The target is a bacterial DUF3055 domain-containing protein.

Target sequence: MIDMYLYDDDESAQVQFVGFVGEHSRYDLMLVQTNRHFGKTIVLNMQTNKFGIIGTDDLEEEGYIAHILGVSEIEGNEITAYLNEVIQ

Starting binder sequence: EERYKVEIKLTDGGKTYTFQAPDVILPVNFNFNFDVSGGTPVPKTFESDNKAIQTFTNEDSGDSLEIIFTRIDS

Co-folded model of the target and the binder:
């Protein structure tokens, strides 16, 4: 069992569950934002069960979101547009 | 609406980080099950009456993500 005083320094996180409809699909994501990872966000695609630790530079890399989150390139572009609005 | 405590364990580069969100509110009809393929559906797969655990792996990095949902509505 984890002892709260040594390793369970419960870091608060903002956890958001987001559902939105794009032109090509419905997307269901979990976003976890903390200060510990240099402004990066944990993004889980709840439909594909794939996740990545996503920073703003990753959003600029072609095909990265699609690859990491297990969607088509077109779907990845829709997710990327959304993430650019919420990750900063 | 249903309320959940969400606990997250991230293993990244051999280091383990823990996070929690103690009170996450989701609609009753929140569709975790929409188009779920192959894996364990998040809200339908409770390890106990009010607790569900799911584990995910990033195959490129080897990172792992464990999410624990504990329902706190009675």

Every structure and binding outcome described here is a computer prediction, not a measurement.

Round 1 applies F34M+T57L to the starting binder. Its loop residue Phe34 has no steady target contact, and Thr57, on strand 4, only grazes the target's Phe51. The variant's predicted grip is no tighter or looser than before. Met34 also stays clear and Leu57 still grazes Phe51, so neither hydrophobic side chain seems to find anything to bury.

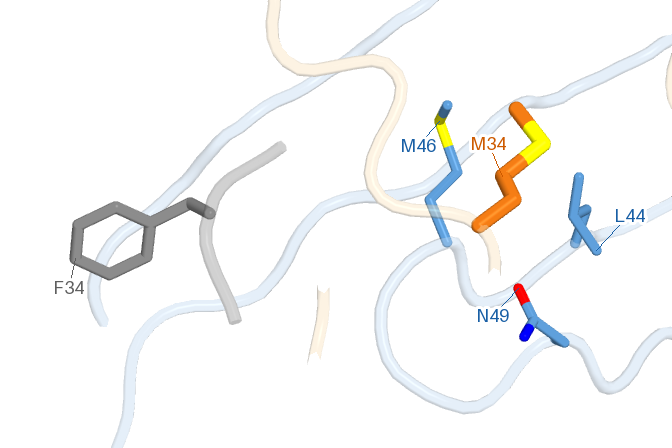
F34M near the target's Leu44, Met46 and Asn49, with the old binder laid onto the new pose, the old side chain gray, the new one orange and target residues blue. Dashes in these pictures mark polar contacts in a single prediction; the text counts only contacts that most of the models share.

Round 2 makes Y17F+F19Y on binder strand 2, where Tyr17 rests on the target's His37 and Phe19 on its Glu11, Ala13 and Thr34. The pair is predicted to match the running best. Phe17 moves to the target's Arg36 and Tyr19 adds its Ile42, while the binder's Leu10 leaves His37. With both rings retained, the swaps may simply trade contacts.

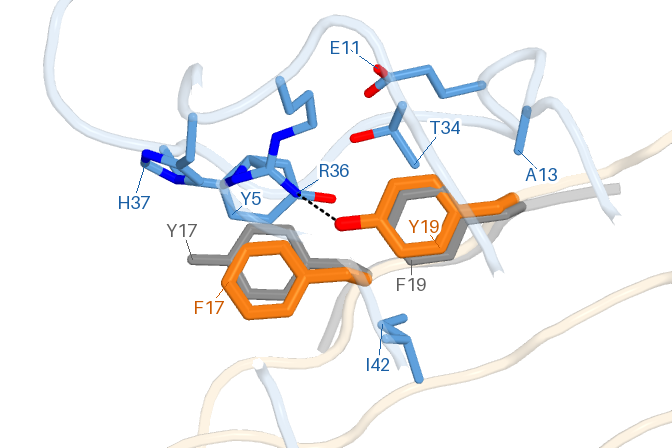
Y17F and F19Y among the target's Glu11, Ala13, Thr34, Arg36, His37 and Ile42.

Round 3 tries F30Y+L65I. The binder's loop residue Phe30 lies against the target's Phe17, and Leu65, on strand 5, against its Ile42 and Phe51. Predicted binding stays about the same. The binder shifts, Tyr30 loses steady contact, and Ile65 sits on the target's Leu44 and Phe51. New contacts, including binder Phe56 against target Met46, may offset the losses.

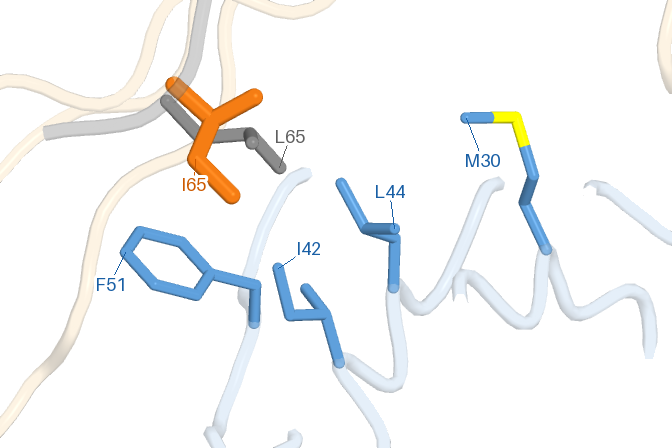
L65I beside the target's Met30, Ile42, Leu44 and Phe51.

Round 4 brings Y17S+V36E, replacing the binder's ring on target His37 and a loop valine that skims the target's Met46 and Gln47. The variant is expected to associate about as readily as the running best. Ser17 only brushes the target's Arg36, and Glu36 makes no steady contact. The binder's Phe19 picks up His37, perhaps covering for the missing ring.

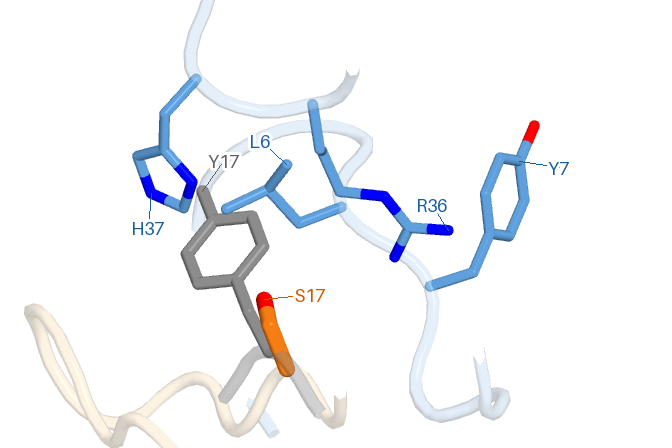
Y17S near the target's Leu6, Tyr7, Arg36 and His37.

Round 5 tests Y17R+F56Y. The binder's Tyr17 leans on target His37, while Phe56, on strand 4, covers the target's Leu44, Asn49 and Phe51. The modelled grip is essentially unchanged. Arg17 has no steady partner, suggesting that this position contributes little here. Tyr56 keeps the same neighbours, so the site appears to accept a hydroxyl on the ring.

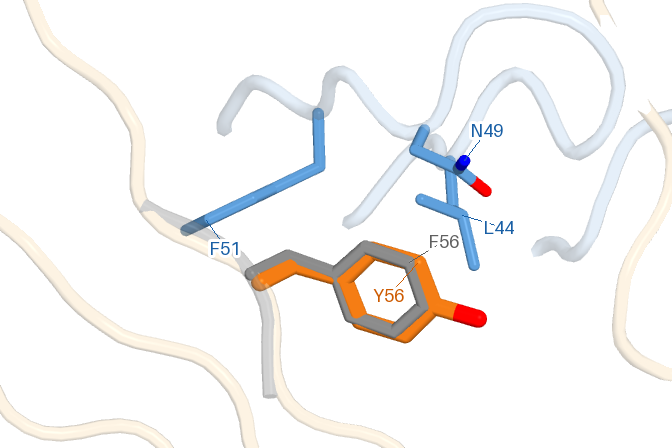
F56Y against the target's Leu44, Asn49 and Phe51.

Round 6 introduces N33R+T55N, in a binder loop and strand 4, where neither old residue steadily touches the target. The pair is predicted to outperform the starting binder and becomes the running best. Arg33 remains out of contact and Asn55 merely grazes the target's Asn49, but the pose shifts. The binder's Phe19 gains target Arg36, its Val24 gains Val15, and its Gln54 hydrogen-bonds to the backbone of Met46, while Leu10 and Asp12 leave the target's Ile53. The benefit is probably indirect and cannot be assigned to either swap.

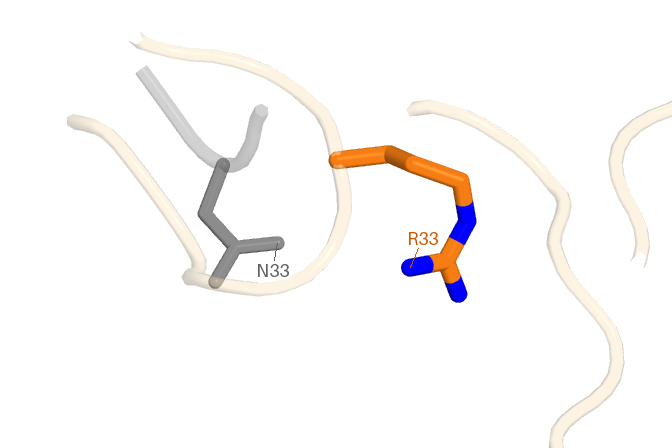
N33R, with no target residue close enough to draw.

Round 7 adds I53T+D60V to this new running best. The binder's Ile53, on strand 4, has no steady contact, while its loop residue Asp60 hydrogen-bonds to Tyr64 and His67 of a target helix and touches Ile68. Predicted binding deteriorates. Thr53 stays clear, and Val60 rests on His67 and Ile68 but has no polar side chain to bond with. That is a likely cost, although the pose also shifts and the binder's Gln54 loses its hydrogen bonds to target Met46 and Asn49.

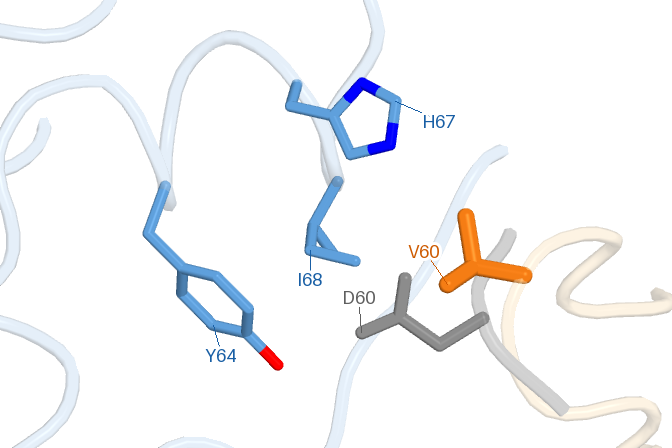
D60V beside the target's Tyr64, His67 and Ile68.

Round 8 combines F19Y+G39I. The binder's Phe19 now lies on the target's Glu11, Thr34 and Arg36, and its loop residue Gly39 has no steady contact. The variant is expected to associate less readily than the running best. Tyr19 adds target Ala13 and a hydrogen bond to His37, and Ile39 reaches Gln47, yet the binder's Gln54 again loses its bonds. Replacing a flexible glycine with a branched residue may strain the loop, outweighing the added contacts.

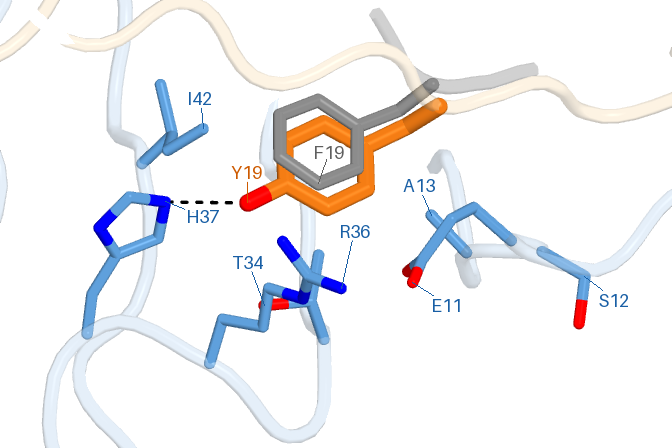
F19Y among the target's Glu11, Ala13, Thr34, Arg36 and His37.

Round 9 makes T57F+N58T on binder strand 4. Thr57 forms backbone hydrogen bonds with the target's Asn49 and Phe51, and Asn58 both touches Phe51 and bonds to its backbone. The predicted grip is looser than before. Phe57 only skims Phe51, while Thr58 touches it without the bond, and the binder's Gln54 bonds disappear too. Together the swaps probably disrupt the pairing with this target strand.

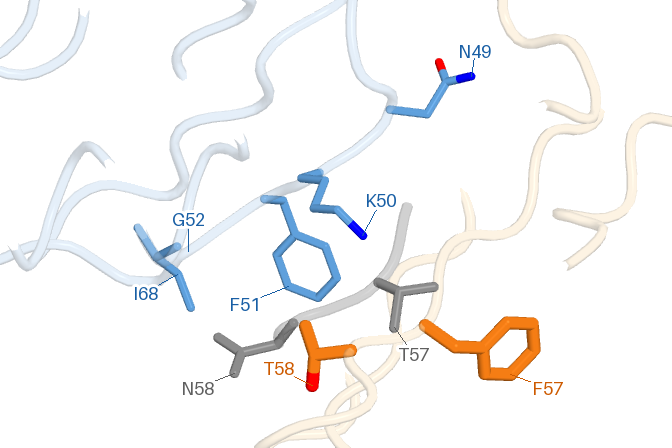
T57F and N58T along the target's Asn49, Lys50, Phe51 and Gly52.

Round 10 tries N55D+D63E on binder strands 4 and 5, where Asn55 grazes the target's Asn49 and Asp63 its Phe51. In the prediction, the pair ties with the running best, which stays in place. Both new residues keep those faint contacts, and the binder's Val6 gains target Val15. These peripheral positions seem tolerant of modest changes in charge or length.

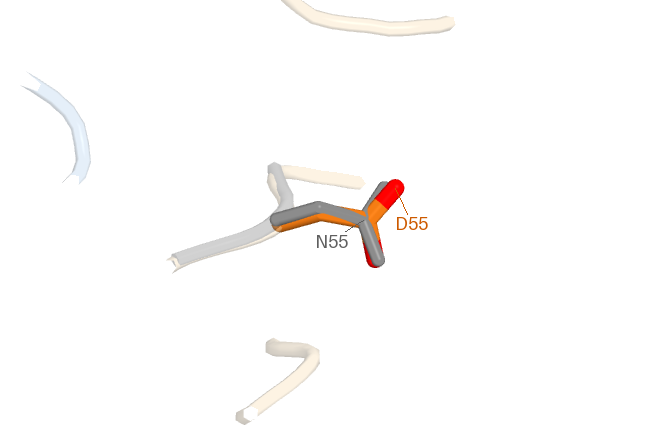
N55D, with no target residue near enough to show.

Round 11 puts N31W+P43I into binder loops, where Asn31 brushes the target's Arg26 and Pro43 its Asn49. Computed binding worsens. Neither new side chain holds a steady contact, the pose shifts, and the binder's Gln54 bonds are lost. Added bulk and the removal of a rigid proline may reshape the loops without burying anything useful.

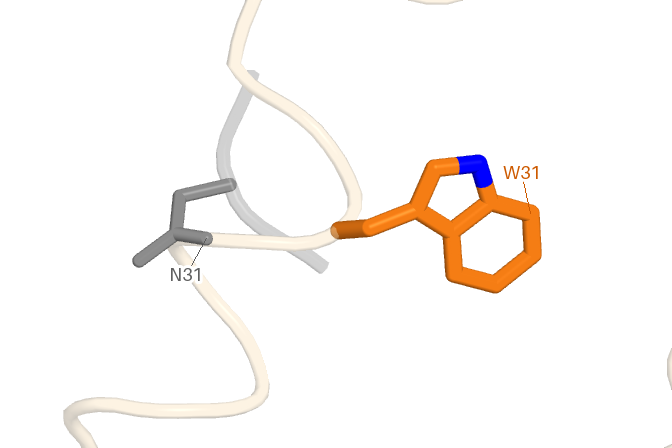
N31W, with the old binder laid onto the new pose and no target residue in range.

Round 12 pairs T18S+F19Y on binder strand 2. Thr18 hydrogen-bonds to the target's Asp9 and, backbone to backbone, to Glu11, while Phe19 rests on Glu11, Thr34 and Arg36. The variant is expected to associate more readily and becomes the running best. Ser18 only grazes Glu11, but Tyr19 adds target Ala13 and a hydrogen bond to His37. The binder's Asp12 also bonds to His37 and regains Ile53, and its Tyr17 settles against His37. This cluster around the histidine plausibly explains the gain. Since F19Y also appears in a tie and a loss, its value seems to depend on the accompanying swaps.

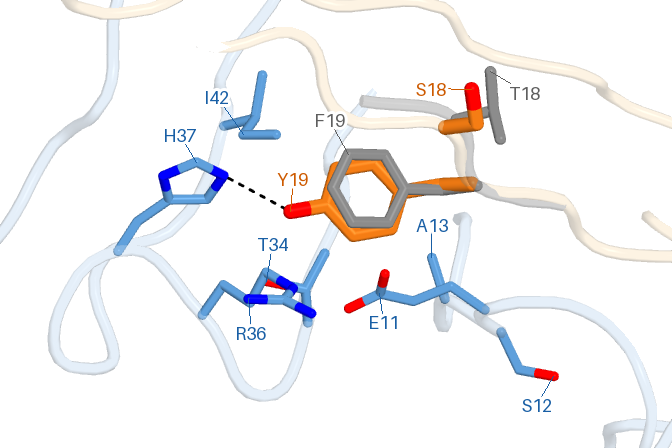
T18S and F19Y by the target's Glu11, Ala13, Thr34, Arg36 and His37.

Round 13 builds on that design with Q20V+S48K. The binder's Gln20, on strand 2, touches the target's Asp10 and pairs through its backbone with Glu11 and Ala13, while Ser48, on strand 3, has no steady contact. The modelled grip loosens. Val20 keeps the backbone pairing but loses Asp10, and Lys48 stays clear. The pose shifts and the binder's Asp12 loses its bond to target His37. A short hydrophobic side chain may suit this acidic target loop poorly.

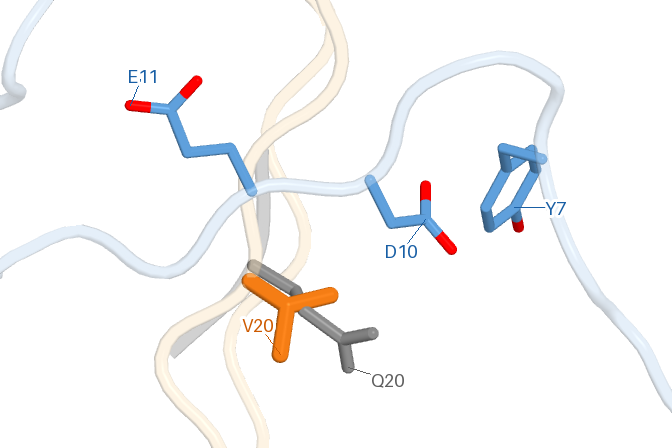
Q20V near the target's Tyr7, Asp10 and Glu11.

Round 14 tests D12E+L26I. The binder's Asp12, on strand 1, bonds to the target's His37 and touches Ile53, and its loop residue Leu26 lies on target Phe17. The pair is predicted to underperform the running best. Ile26 keeps its partner, whereas Glu12 retains only Ile53. The extra methylene may misplace the carboxylate, though the binder's Phe30, Asn31 and Gln54 lose contacts as well.

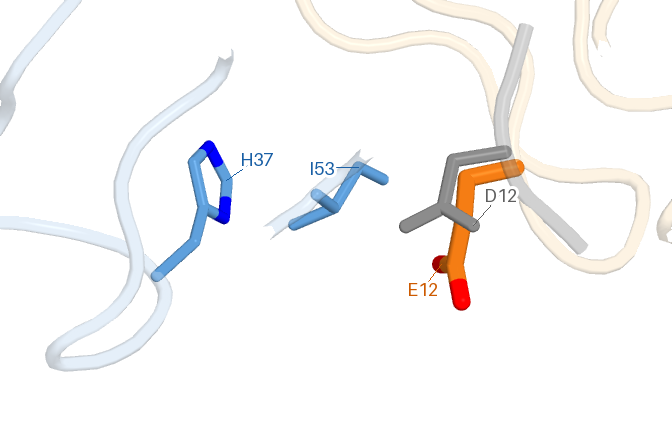
D12E beside the target's His37 and Ile53.

Round 15 applies V6Y+N29R. The binder's Val6, on strand 1, sits on the target's Val15 and Phe17, and the backbone of its loop residue Asn29 bonds to target Arg26. Predicted binding deteriorates sharply. Tyr6 keeps only Phe17, Arg29 has no steady contact, and the shifted binder loses contacts with the target's Met30, His37 and Asp10. Tyrosine may be too large for this hydrophobic spot, and the new arginine may be repelled by Arg26.

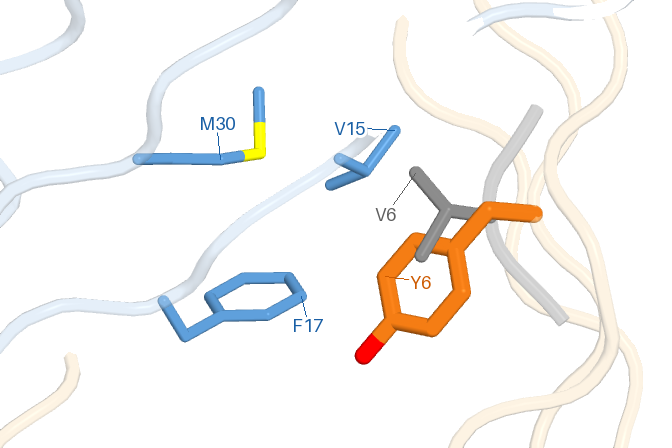
V6Y near the target's Val15, Phe17 and Met30.

Round 16 makes Y17F+F56L. The binder's Tyr17 touches the target's Arg36 and His37, and its Phe56 now spans target Leu44, Met46, Asn49, Lys50 and Phe51. The variant is expected to associate less readily. Phe17 keeps both partners, but Leu56 no longer reaches Met46 or Lys50. Given the earlier tolerance at position 17, the reduced coverage at 56 is the likelier cause.

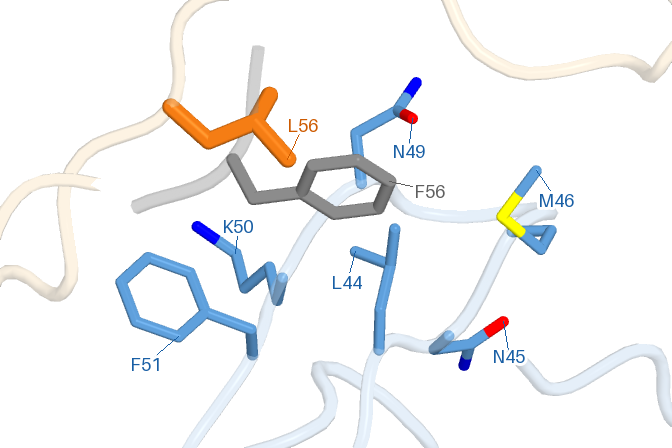
F56L against the target's Leu44, Met46, Asn49, Lys50 and Phe51.

Round 17 tries L10Q+A21L on binder strands 1 and 2, where Leu10 rests on the target's Phe51 and Ala21 on its Val15. The predicted grip is weaker than before. Gln10 abandons Phe51 to bond with target His37, which loses its contacts with the binder's Asp12 and Tyr17. Leu21 touches the target's Ala13 in place of Val15. The new hydrogen bond apparently cannot repay the lost hydrophobic packing and the disturbed histidine cluster.

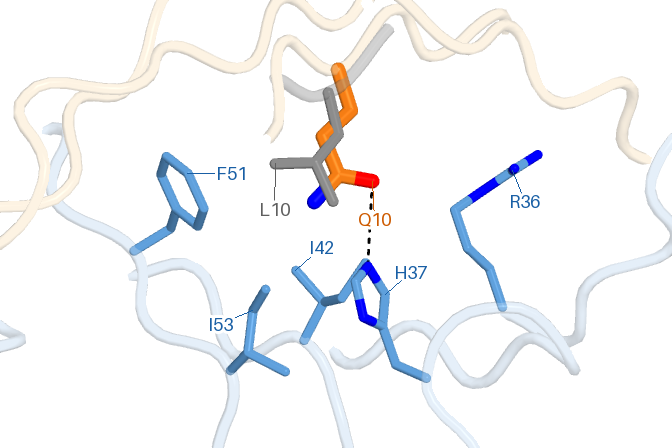
L10Q among the target's Arg36, His37, Ile42, Phe51 and Ile53.

The best design overall comes from round 12 and carries T18S+F19Y+N33R+T55N. It is predicted to bind far better than the starting binder, with a confidently modelled interface.

Final binder sequence: EERYKVEIKLTDGGKTYSYQAPDVILPVNFNFRFDVSGGTPVPKTFESDNKAIQNFTNEDSGDSLEIIFTRIDS

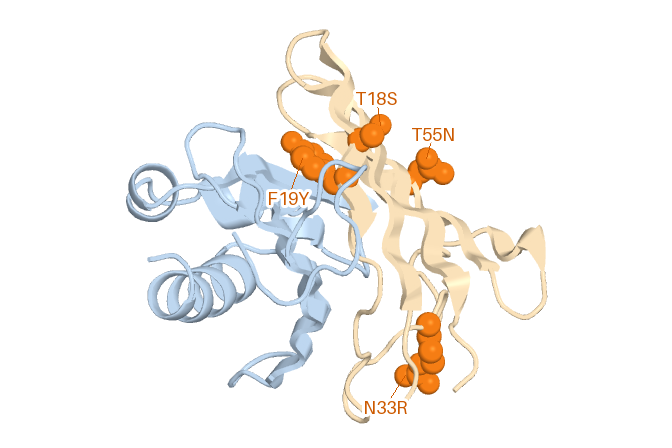
The final complex, with the target pale blue, the binder pale orange and the side chains that differ from the start as orange spheres.

For this target, the predictions favor a hydrophobic face held between polar anchors. The binder's Val6, Ile8, Ala21, Val24, Leu26, Phe30, Ile67 and Phe69 cover the target's Val15, Phe17, Met30 and Val32, with compact side chains apparently preferred at 6 and 21. Around the target's Leu44 and Phe51, the binder does best with an aromatic ring at 56 and aliphatic residues at 10 and 65.

Among the anchors, the predictions favor the binder's Asp12 and Tyr19, in the company of Ser18, bonding to target His37, and its Gln20 pairing with Glu11 and Ala13. The binder's Gln54, Thr57 and Asn58 secure the target's Met46, Asn49 and Phe51, its Glu59 forms a salt bridge with Lys50, and its Asp60 bonds to Tyr64 and His67. Binder positions 17, 34 and 63 look more forgiving.

Because the swaps come in pairs, these individual preferences remain inferences. The predictions argue against lengthening the binder's Asp12, replacing its polar anchors with hydrophobic residues, making position 10 polar, shrinking the ring at 56, enlarging Val6, or putting bulky residues in place of Asn29, Asn31, Gly39 and Pro43 in its loops.